Student: The target is dihydroorotase from Flavobacteriales: MKNIFYVLLLLGFSMTISAQDQPKVGDELVIEKTSAQRYTYIKFPKLNILSKRGKVANYKSVYKNSVVIDEIVTKENEPTYVILKKKDGTKFFGYLAKVKANYAEAIHAGELSKVQS

The starting binder is an antibody Fv: VH: EVQLLESGGGLVQPGGSLRLSCAASGFTSSFYYMSWVRQAPGKGLEWVSSILAFINTKYYADSVKGRFTISRDNSKNTLYLQMNSLRAEDTAVYYCAREKLPGLRGSRNDNVWGQGTTVTVSS VL: QAVLTQPASLSASPGASASLTCTLRSGIRAGNYFFYWYQQKPGSPPQYLLRYKSDSLKQQGSGVPSRFSGSKDASANAGILLISGLQSEDEADYYCMIWDNGRQVFGGGTKLTVL

The two are predicted to dock like this:
Amino acid sequence: MKNIFYVLLLLGFSMTISAQDQPKVGDELVIEKTSAQRYTYIKFPKLNILSKRGKVANYKSVYKNSVVIDEIVTKENEPTYVILKKKDGTKFFGYLAKVKANYAEAIHAGELSKVQS
Amino acid sequence: EVQLLESGGGLVQPGGSLRLSCAASGFTSSFYYMSWVRQAPGKGLEWVSSILAFINTKYYADSVKGRFTISRDNSKNTLYLQMNSLRAEDTAVYYCAREKLPGLRGSRNDNVWGQGTTVTVSS
Amino acid sequence: QAVLTQPASLSASPGASASLTCTLRSGIRAGNYFFYWYQQKPGSPPQYLLRYKSDSLKQQGSGVPSRFSGSKDASANAGILLISGLQSEDEADYYCMIWDNGRQVFGGGTKLTVL
């Protein structure tokens, strides 16, 4: 079956029918506190990399940050990725302007939340 | 509305294999998880495996990893659980469940369960 | 790994309220999770009731009465299912669940008796 039926089912397509549920550029999200020592689906640098850059080796500075979707990347047979930047224009950890995230997985895991109101 | 119907349960000897199916009816237009959750007689719910639709990311409980394989036939809107090297502790009612991702829209949830199919692993 | 603990049983009178707790262990903060709640009656599959992360991130299941609601107790590191105006048909097993690292984690369930 063509990906028409799977994604949206219809019309070029899979993403088109579920457009209301899909990420859009400019959508506002919130980075949630992680239950693990790292984020799995938000692709922040690992703690040893932060340490090597002279940063505090934890993720507390990103907790509850407001971010916006800057770019959406969809590739065949791969998770949809979004590129996130901080809403206030500052950098993650003082140096990182943007970060990739596996959109659906990060939301499902509670690493990201979509702002609803 | 989405409806789920499991099949393929039965009686099998230890070391045997079964393939469970979960047929989904109704139109689906969103990212969603499909999951297998089991319940042994008189016991609580135990998660077995999940697949994220359209991306095919797969997750397994440690107790079944290496023995069970979750898969989806996109053309048939059907979820499968291939169960190999079955053990007595795999005896349970197996439920198929579907969940639309919780944070995407906030207001509606397509979170439904099937009726279950019984797997008995006994000598 | 995350562990959810529920009391095995709870009794309450018709018309009263029941507060079902789902306590998260292993140093993980309840505030970071959607707590999912399910009702299961004997001989039936589980049925989705609701999920709750915050007042702005919550969702009632289709057809689930508003007398079922979710909340959290941050001091107890717990999710809460509140059932107000208890009716005899609310007598059931209740399970909580969270998604943690791609895995569903279920509580052991609470048997609610309506006397």
């Amino acid at each position: 079956m063509k990906n028409i039926f799977y994604v949206l089912l219809l019309l070029g397509f899979s993403m088109t029918i579920s457009a209301q549920d899909q990420p859009k550029v400019g959508d506002e999200l919130v980075i949630e506190k992680t239950s693990a020592q790292r984020y799995t689906y938000i692709k922040f640098p690992k703690l040893n990399i932060l340490s090597k850059r002279g940063k505090v080796a934890n993720y507390k500075s990103v907790y509850k940050n407001s971010v916006v979707i800057d770019e959406i990347v969809t590739k065949e047979n791969e998770p949809t990725y979004v590129i996130l930047k901080k809403k206030d224009g500052t950098k993650f950890f003082g140096y990182l302007a943007k970060v990739k995230a596996n959109y659906a997985e990060a939301i499902h895991a509670g690493e990201l939340s979509k702002v609803q109101s | 509305e989405v409806q789920l119907l499991e099949s393929g349960g039965g009686l099998v000897q230890p070391g045997g294999s079964l393939r469970l199916s979960c047929a989904a009816s109704g139109f689906t237009s969103s990212f969603y998880y499909m999951s297998w959750v089991r319940q042994a007689p008189g016991k609580g719910l135990e998660w077995v495996s999940s697949i994220l639709a359209f991306i095919n990311t797969k997750y397994y409980a440690d107790s079944v990893k290496g023995r069970f394989t979750i898969s989806r036939d996109n053309s048939k809107n059907t979820l499968y659980l291939q169960m190999n090297s079955l053990r007595a502790e795999d005896t349970a009612v197996y439920y198929c469940a579907r969940e639309k991702l919780p944070g995407l829209r906030g207001s509606r949830n397509d979170n439904v369960w099937g009726q279950g199919t019984t797997v008995t692993v006994s000598s | 790994q995350a562990v959810l603990t529920q009391p095995a049983s709870l009794s309450a009178s018709p018309g009263a309220s029941a507060s079902l707790t789902c306590t998260l262990r292993s140093g993980i903060r309840a505030g970071n999770y959607f707590f999912y709640w399910y009702q299961q009656k004997p001989g039936s599959p589980p049925q989705y009731l609701l999920r709750y992360k915050s007042d702005s991130l919550k969702q009632q299941g289709s057809g689930v009465p508003s007398r079922f609601s979710g909340s959290k107790d941050a001091s107890a590191n717990a999710g809460i299912l509140l059932i107000s105006g208890l009716q005899s048909e609310d007598e059931a097993d209740y399970y909580c669940m969270i998604w943690d690292n791609g895995r569903q984690v279920f509580g052991g369930g609470t048997k609610l008796t309506v006397l």

Where do they meet?

Tutor: Mostly at target H108, in a helix. H:Y33, H:L101, H:P102 and L:W99 pack around it, and H:E99 hydrogen-bonds to it. H: and L: mark the heavy and light chains, each numbered sequentially, and target residues have no prefix. All structures and binding outcomes here are computed predictions, not measurements.

Student: What does H:R105->K do?

Tutor: This CDR-H3 arginine grazes Q116. Predicted binding is about unchanged, so the start remains our template, the best design so far. The pose shifts and lysine rests against S113, keeping the positive charge.

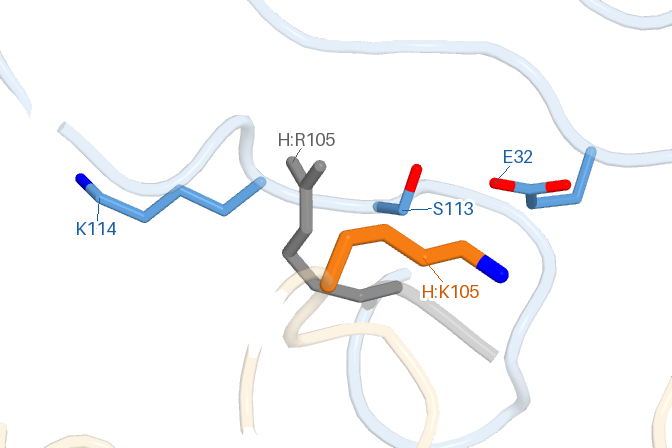
H:R105->K near E32, S113 and K114, with the old side chain gray, the new orange and target residues blue. The close-ups each come from a single predicted structure, whose polar contacts are dashed; the text follows the consensus of the predictions, so the two can differ.

Student: And H:F27->L + H:Y59->V + L:D100->S?

Tutor: H:F27 lies against I17, H:Y59 brushes E105, and L:D100 has no stable partner. The design underperforms in silico and has no reliable pose. Losing the ring against I17 may contribute, but no swap is isolated.

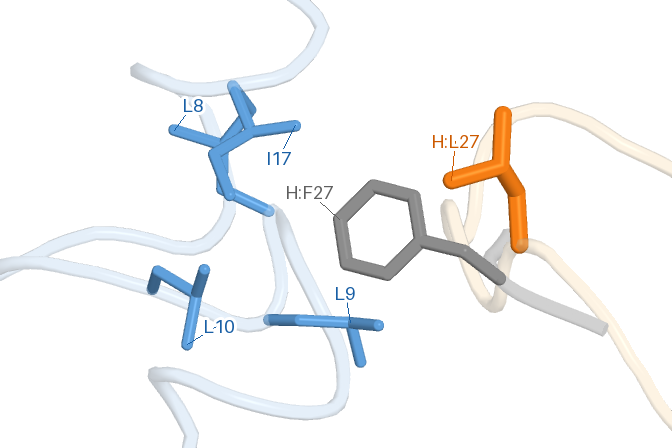
H:F27->L overlaid on the template pose, near L8, L9, L10 and I17.

Student: What about L:Y33->T?

Tutor: This CDR-L1 tyrosine makes no lasting target contact. The swap is predicted to weaken binding, and the pose becomes uncertain. The contacts don't explain why.

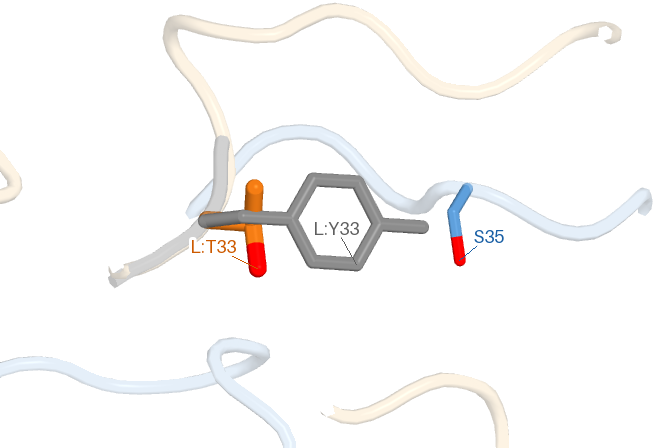
L:Y33->T overlaid on the template pose, near S35.

Student: How does H:S29->F + H:Y59->T + L:W99->H fare?

Tutor: H:S29 has no regular partner, H:Y59 skims E105, and L:W99 presses on H108. It underperforms in silico, with no dependable placement. A smaller ring beside H108 is one possible cause.

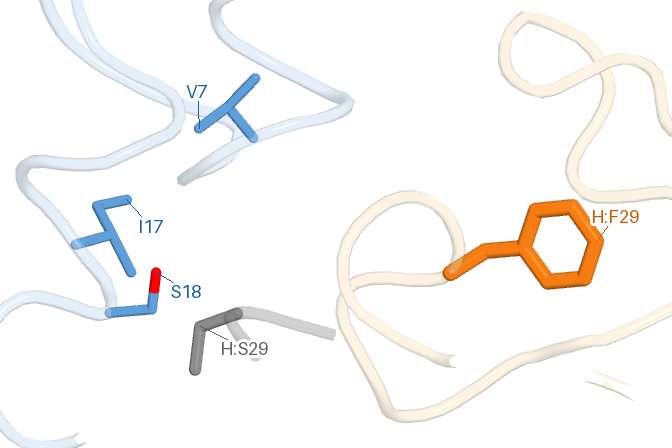
H:S29->F overlaid on the template pose, near V7, I17 and S18.

Student: And H:Y59->E?

Tutor: This replaces the CDR-H2 tyrosine that just reaches E105. It is predicted to strengthen binding greatly, and becomes the template. The pose shifts and H:F31 gains packing against A104, yet the glutamate holds no steady contact. The benefit may come from repositioning the binder.

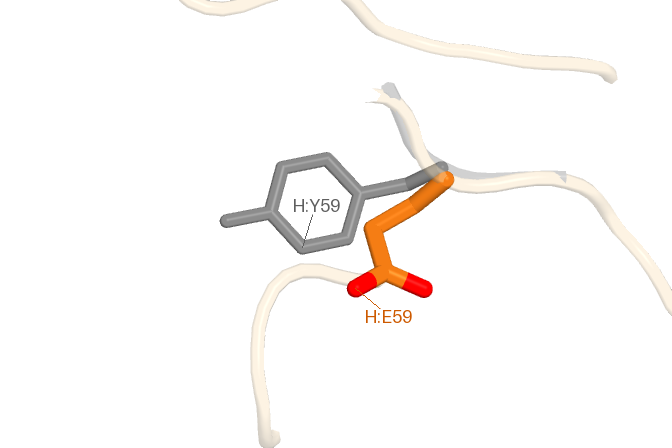
H:Y59->E, with no target residue close enough to draw.

Student: What happens with H:L104->Y?

Tutor: The CDR-H3 leucine leans on K114. The design underperforms the new template in silico. Tyrosine also meets K114, so the contacts leave the loss unexplained.

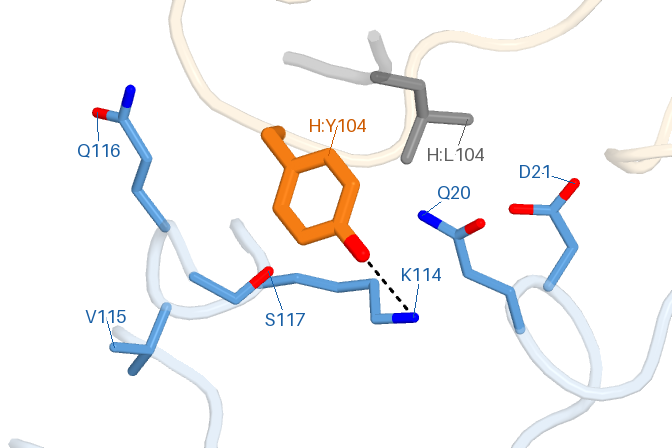
H:L104->Y near K114, V115 and Q116.

Student: And H:S29->T?

Tutor: This CDR-H1 serine now sits against S18. The swap is predicted to weaken binding sharply, leaving no trustworthy pose. Threonine keeps the hydroxyl but adds a branching methyl, which suggests that space or backbone shape is restrictive here.

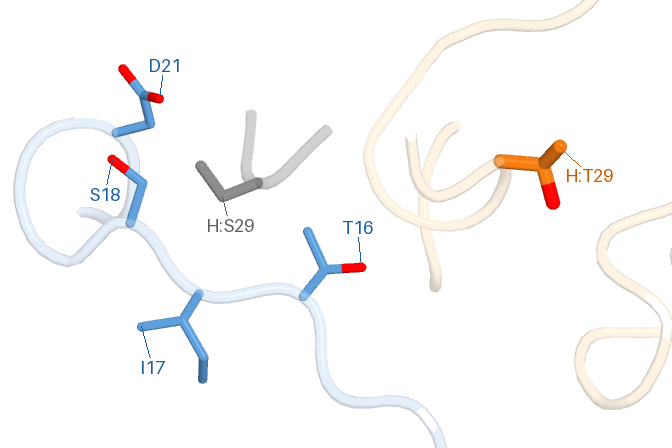
H:S29->T overlaid on the template pose, near I17, S18 and D21.

Student: What about H:S29->L + H:I55->Y + L:L57->H?

Tutor: H:S29 touches S18, H:I55 touches P79, and L:L57 lies against E32 and G110. The design underperforms badly in silico, its pose unresolved. Crowding at H:S29 would fit the threonine result, though the other swaps could also matter.

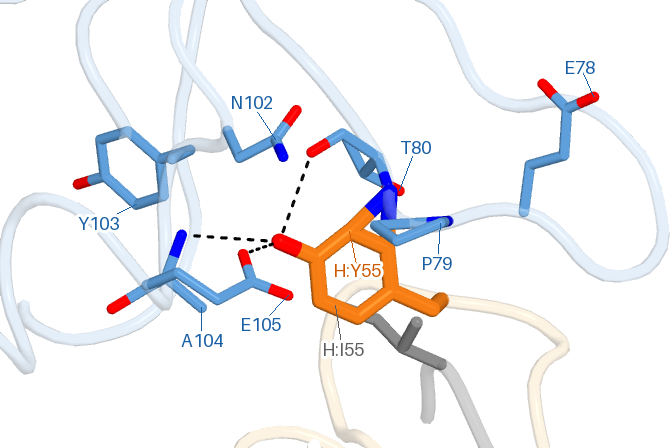
H:I55->Y near E78, P79, T80 and E105.

Student: And L:N32->V + L:K53->H + L:G102->M?

Tutor: L:N32 hydrogen-bonds to the backbone of S35 and A36, and L:K53 to that of A109 and G110, while L:G102 grazes Y41. Predicted binding is far weaker, with no clear pose. Valine's side chain cannot hydrogen-bond and histidine lacks lysine's reach, so lost backbone bonds are a plausible cause.

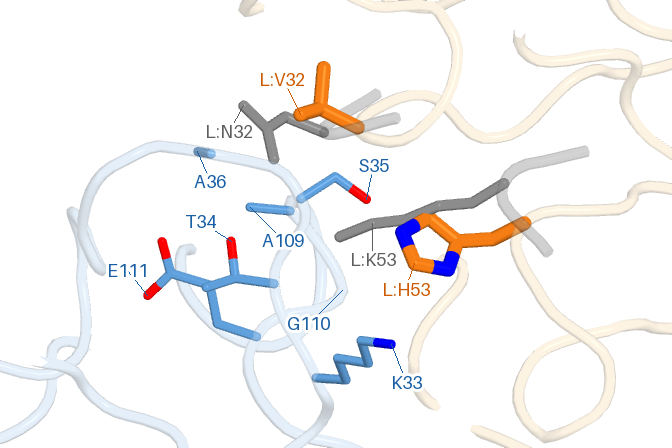
L:N32->V + L:K53->H near S35, A36, A109 and G110.

Student: How about H:F31->L + H:Y33->W + L:L57->D?

Tutor: H:F31 contacts P23, Y103 and A104, H:Y33 flanks H108, and L:L57 meets E32 and G110. This underperforms by a wide margin in silico and cannot be placed reliably. Aspartate might repel E32, or tryptophan might crowd H108.

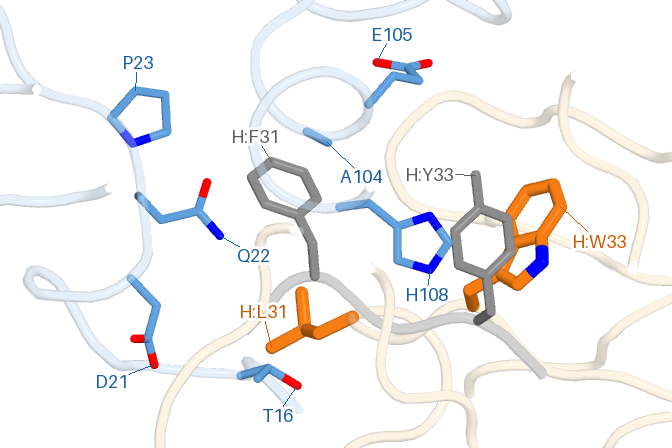
H:F31->L + H:Y33->W overlaid on the template pose, near P23, A104 and H108.

Student: And H:S30->K + H:E99->G + L:K53->S?

Tutor: H:S30 rests on D21, H:E99 hydrogen-bonds to H108, and L:K53 to the A109 and G110 backbone. These swaps are predicted to weaken binding greatly, and no convincing pose emerges. Removing two hydrogen-bonding side chains probably hurts, although their shares are unknown.

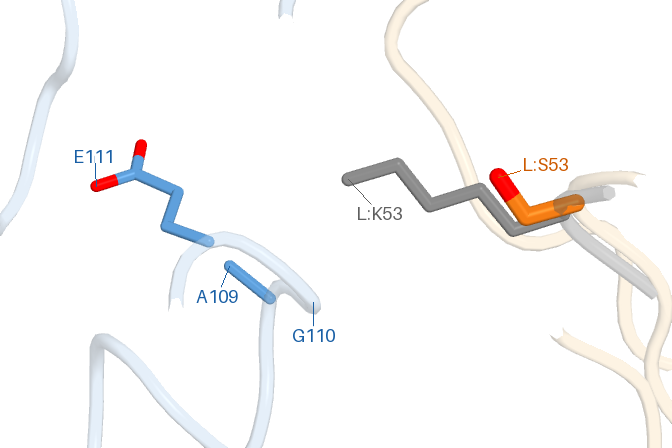
L:K53->S overlaid on the template pose, near A109, G110 and E111.

Student: What does H:P102->V + H:G103->L + H:L104->Y do?

Tutor: In CDR-H3, H:P102 lies against H108, H:G103 has no consistent contact, and H:L104 leans on K114. The design outperforms the template in silico and replaces it.

In the shifted pose, H:V102 brushes I107. H:L103 packs against D21, I107 and K114, and forms a backbone-to-backbone hydrogen bond with K114. H:Y104 spans K114, V115 and Q116. H:E99 adds packing on H108, and H:R105 gains a salt bridge to E32, though it nears the positive K64. L:N32 loses its bond to A36.

Tyrosine alone was unfavorable, so the gain probably depends on its neighbors, perhaps through leucine filling space that glycine left empty.

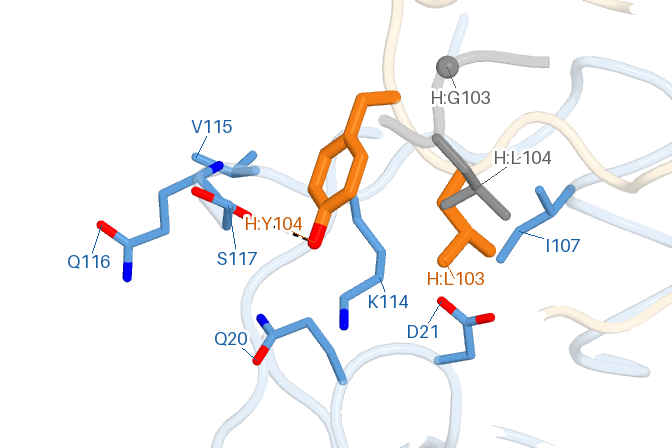
H:G103->L + H:L104->Y near D21, I107, K114, V115 and Q116.

Student: And H:S29->G + H:Y33->L + H:L103->F?

Tutor: H:S29 now hydrogen-bonds to S18 through its backbone, H:Y33 flanks H108, and H:L103 meets D21, I107 and K114. Predicted binding holds level, and the template stays. The pose moves: glycine grazes D21, leucine skims H108, and phenylalanine covers I107 and H108 without the K114 bond. H:F54 leaves I17, but new contacts from H:S30 to Q22 and from H:F31 to D21 and T80 may compensate.

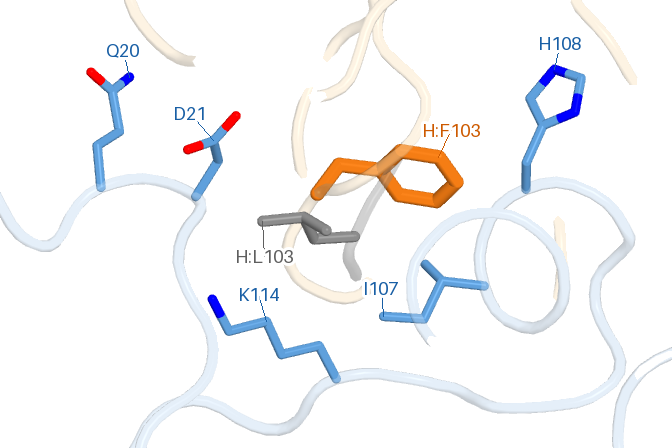
H:L103->F near D21, I107, H108 and K114.

Student: What about H:Y33->K + H:T57->W + L:W99->L?

Tutor: H:Y33 and L:W99 both press on H108, while H:T57 lightly touches E78 and P79. The design underperforms severely in silico, without a settled pose. Stripping both rings from H108 is a likely reason, though the bulky new tryptophan could contribute.

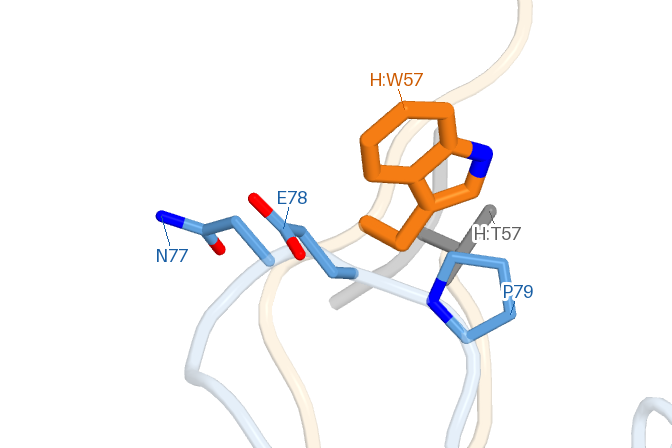
H:T57->W overlaid on the template pose, near N77, E78 and P79.

Student: And H:N56->G + H:Y104->N + L:N101->P?

Tutor: H:N56 grazes N77, H:Y104 lies along K114 to Q116, and L:N101 brushes T40 and Y41. It roughly ties in silico, so the template is kept. Glycine has no steady partner, asparagine only skims K114, and proline settles on T40. H:L103 loses its K114 packing and L:G31 its S35 bond, while H:L52 meets E105 and L:N32 bonds to S35. Gains and losses appear to cancel.

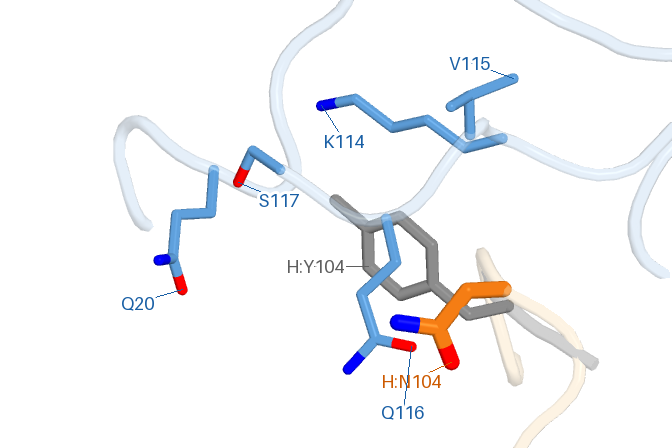
H:Y104->N near K114, V115 and Q116.

Student: How does H:I55->H fare?

Tutor: This CDR-H2 isoleucine lightly touches the loop from N77 to T80. Predicted binding is much the same, and the swap is not kept. Histidine packs against E78, P79 and T80 and hydrogen-bonds to E105, while H:F54 trades I17 for T80. The cost of taking polar groups out of water may offset the added contacts.

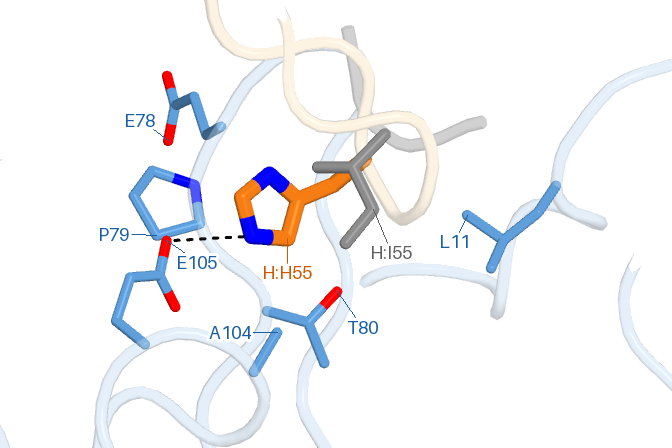
H:I55->H near E78, P79, T80 and E105.

Student: Which design ranks highest overall?

Tutor: The one carrying H:Y59->E + H:P102->V + H:G103->L + H:L104->Y. It far outperforms the start in silico and has a confidently modelled interface: VH: EVQLLESGGGLVQPGGSLRLSCAASGFTSSFYYMSWVRQAPGKGLEWVSSILAFINTKEYADSVKGRFTISRDNSKNTLYLQMNSLRAEDTAVYYCAREKLVLYRGSRNDNVWGQGTTVTVSS VL: QAVLTQPASLSASPGASASLTCTLRSGIRAGNYFFYWYQQKPGSPPQYLLRYKSDSLKQQGSGVPSRFSGSKDASANAGILLISGLQSEDEADYYCMIWDNGRQVFGGGTKLTVL

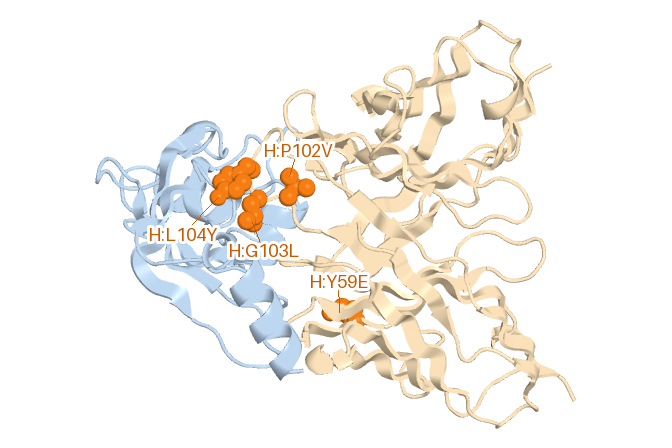
The whole final complex, with the target pale blue, the binder pale orange and side chains that differ from the start as orange spheres.

Student: So what does this target want from a binder?

Tutor: The predictions favor enclosing H108 with aromatic or nonpolar side chains at H:Y33, H:L101 and L:W99, plus hydrogen bonds from H:E99, L:Y36 and L:R51. Nearby, they favor the long donor L:K53 reaching the A109 and G110 backbone, polar L:N32 beside T34, and nonpolar L:L57. CDR-H3 does best with a sizable hydrophobic residue at H:103 against I107, while H:104 seems to depend on its neighbors. Glutamate is favored at H:59, apparently indirectly.

They argue against enlarging H:S29, putting threonine at L:Y33, removing both rings around H108, or shortening the hydrogen-bonding side chains, though those last two warnings rest on combined swaps.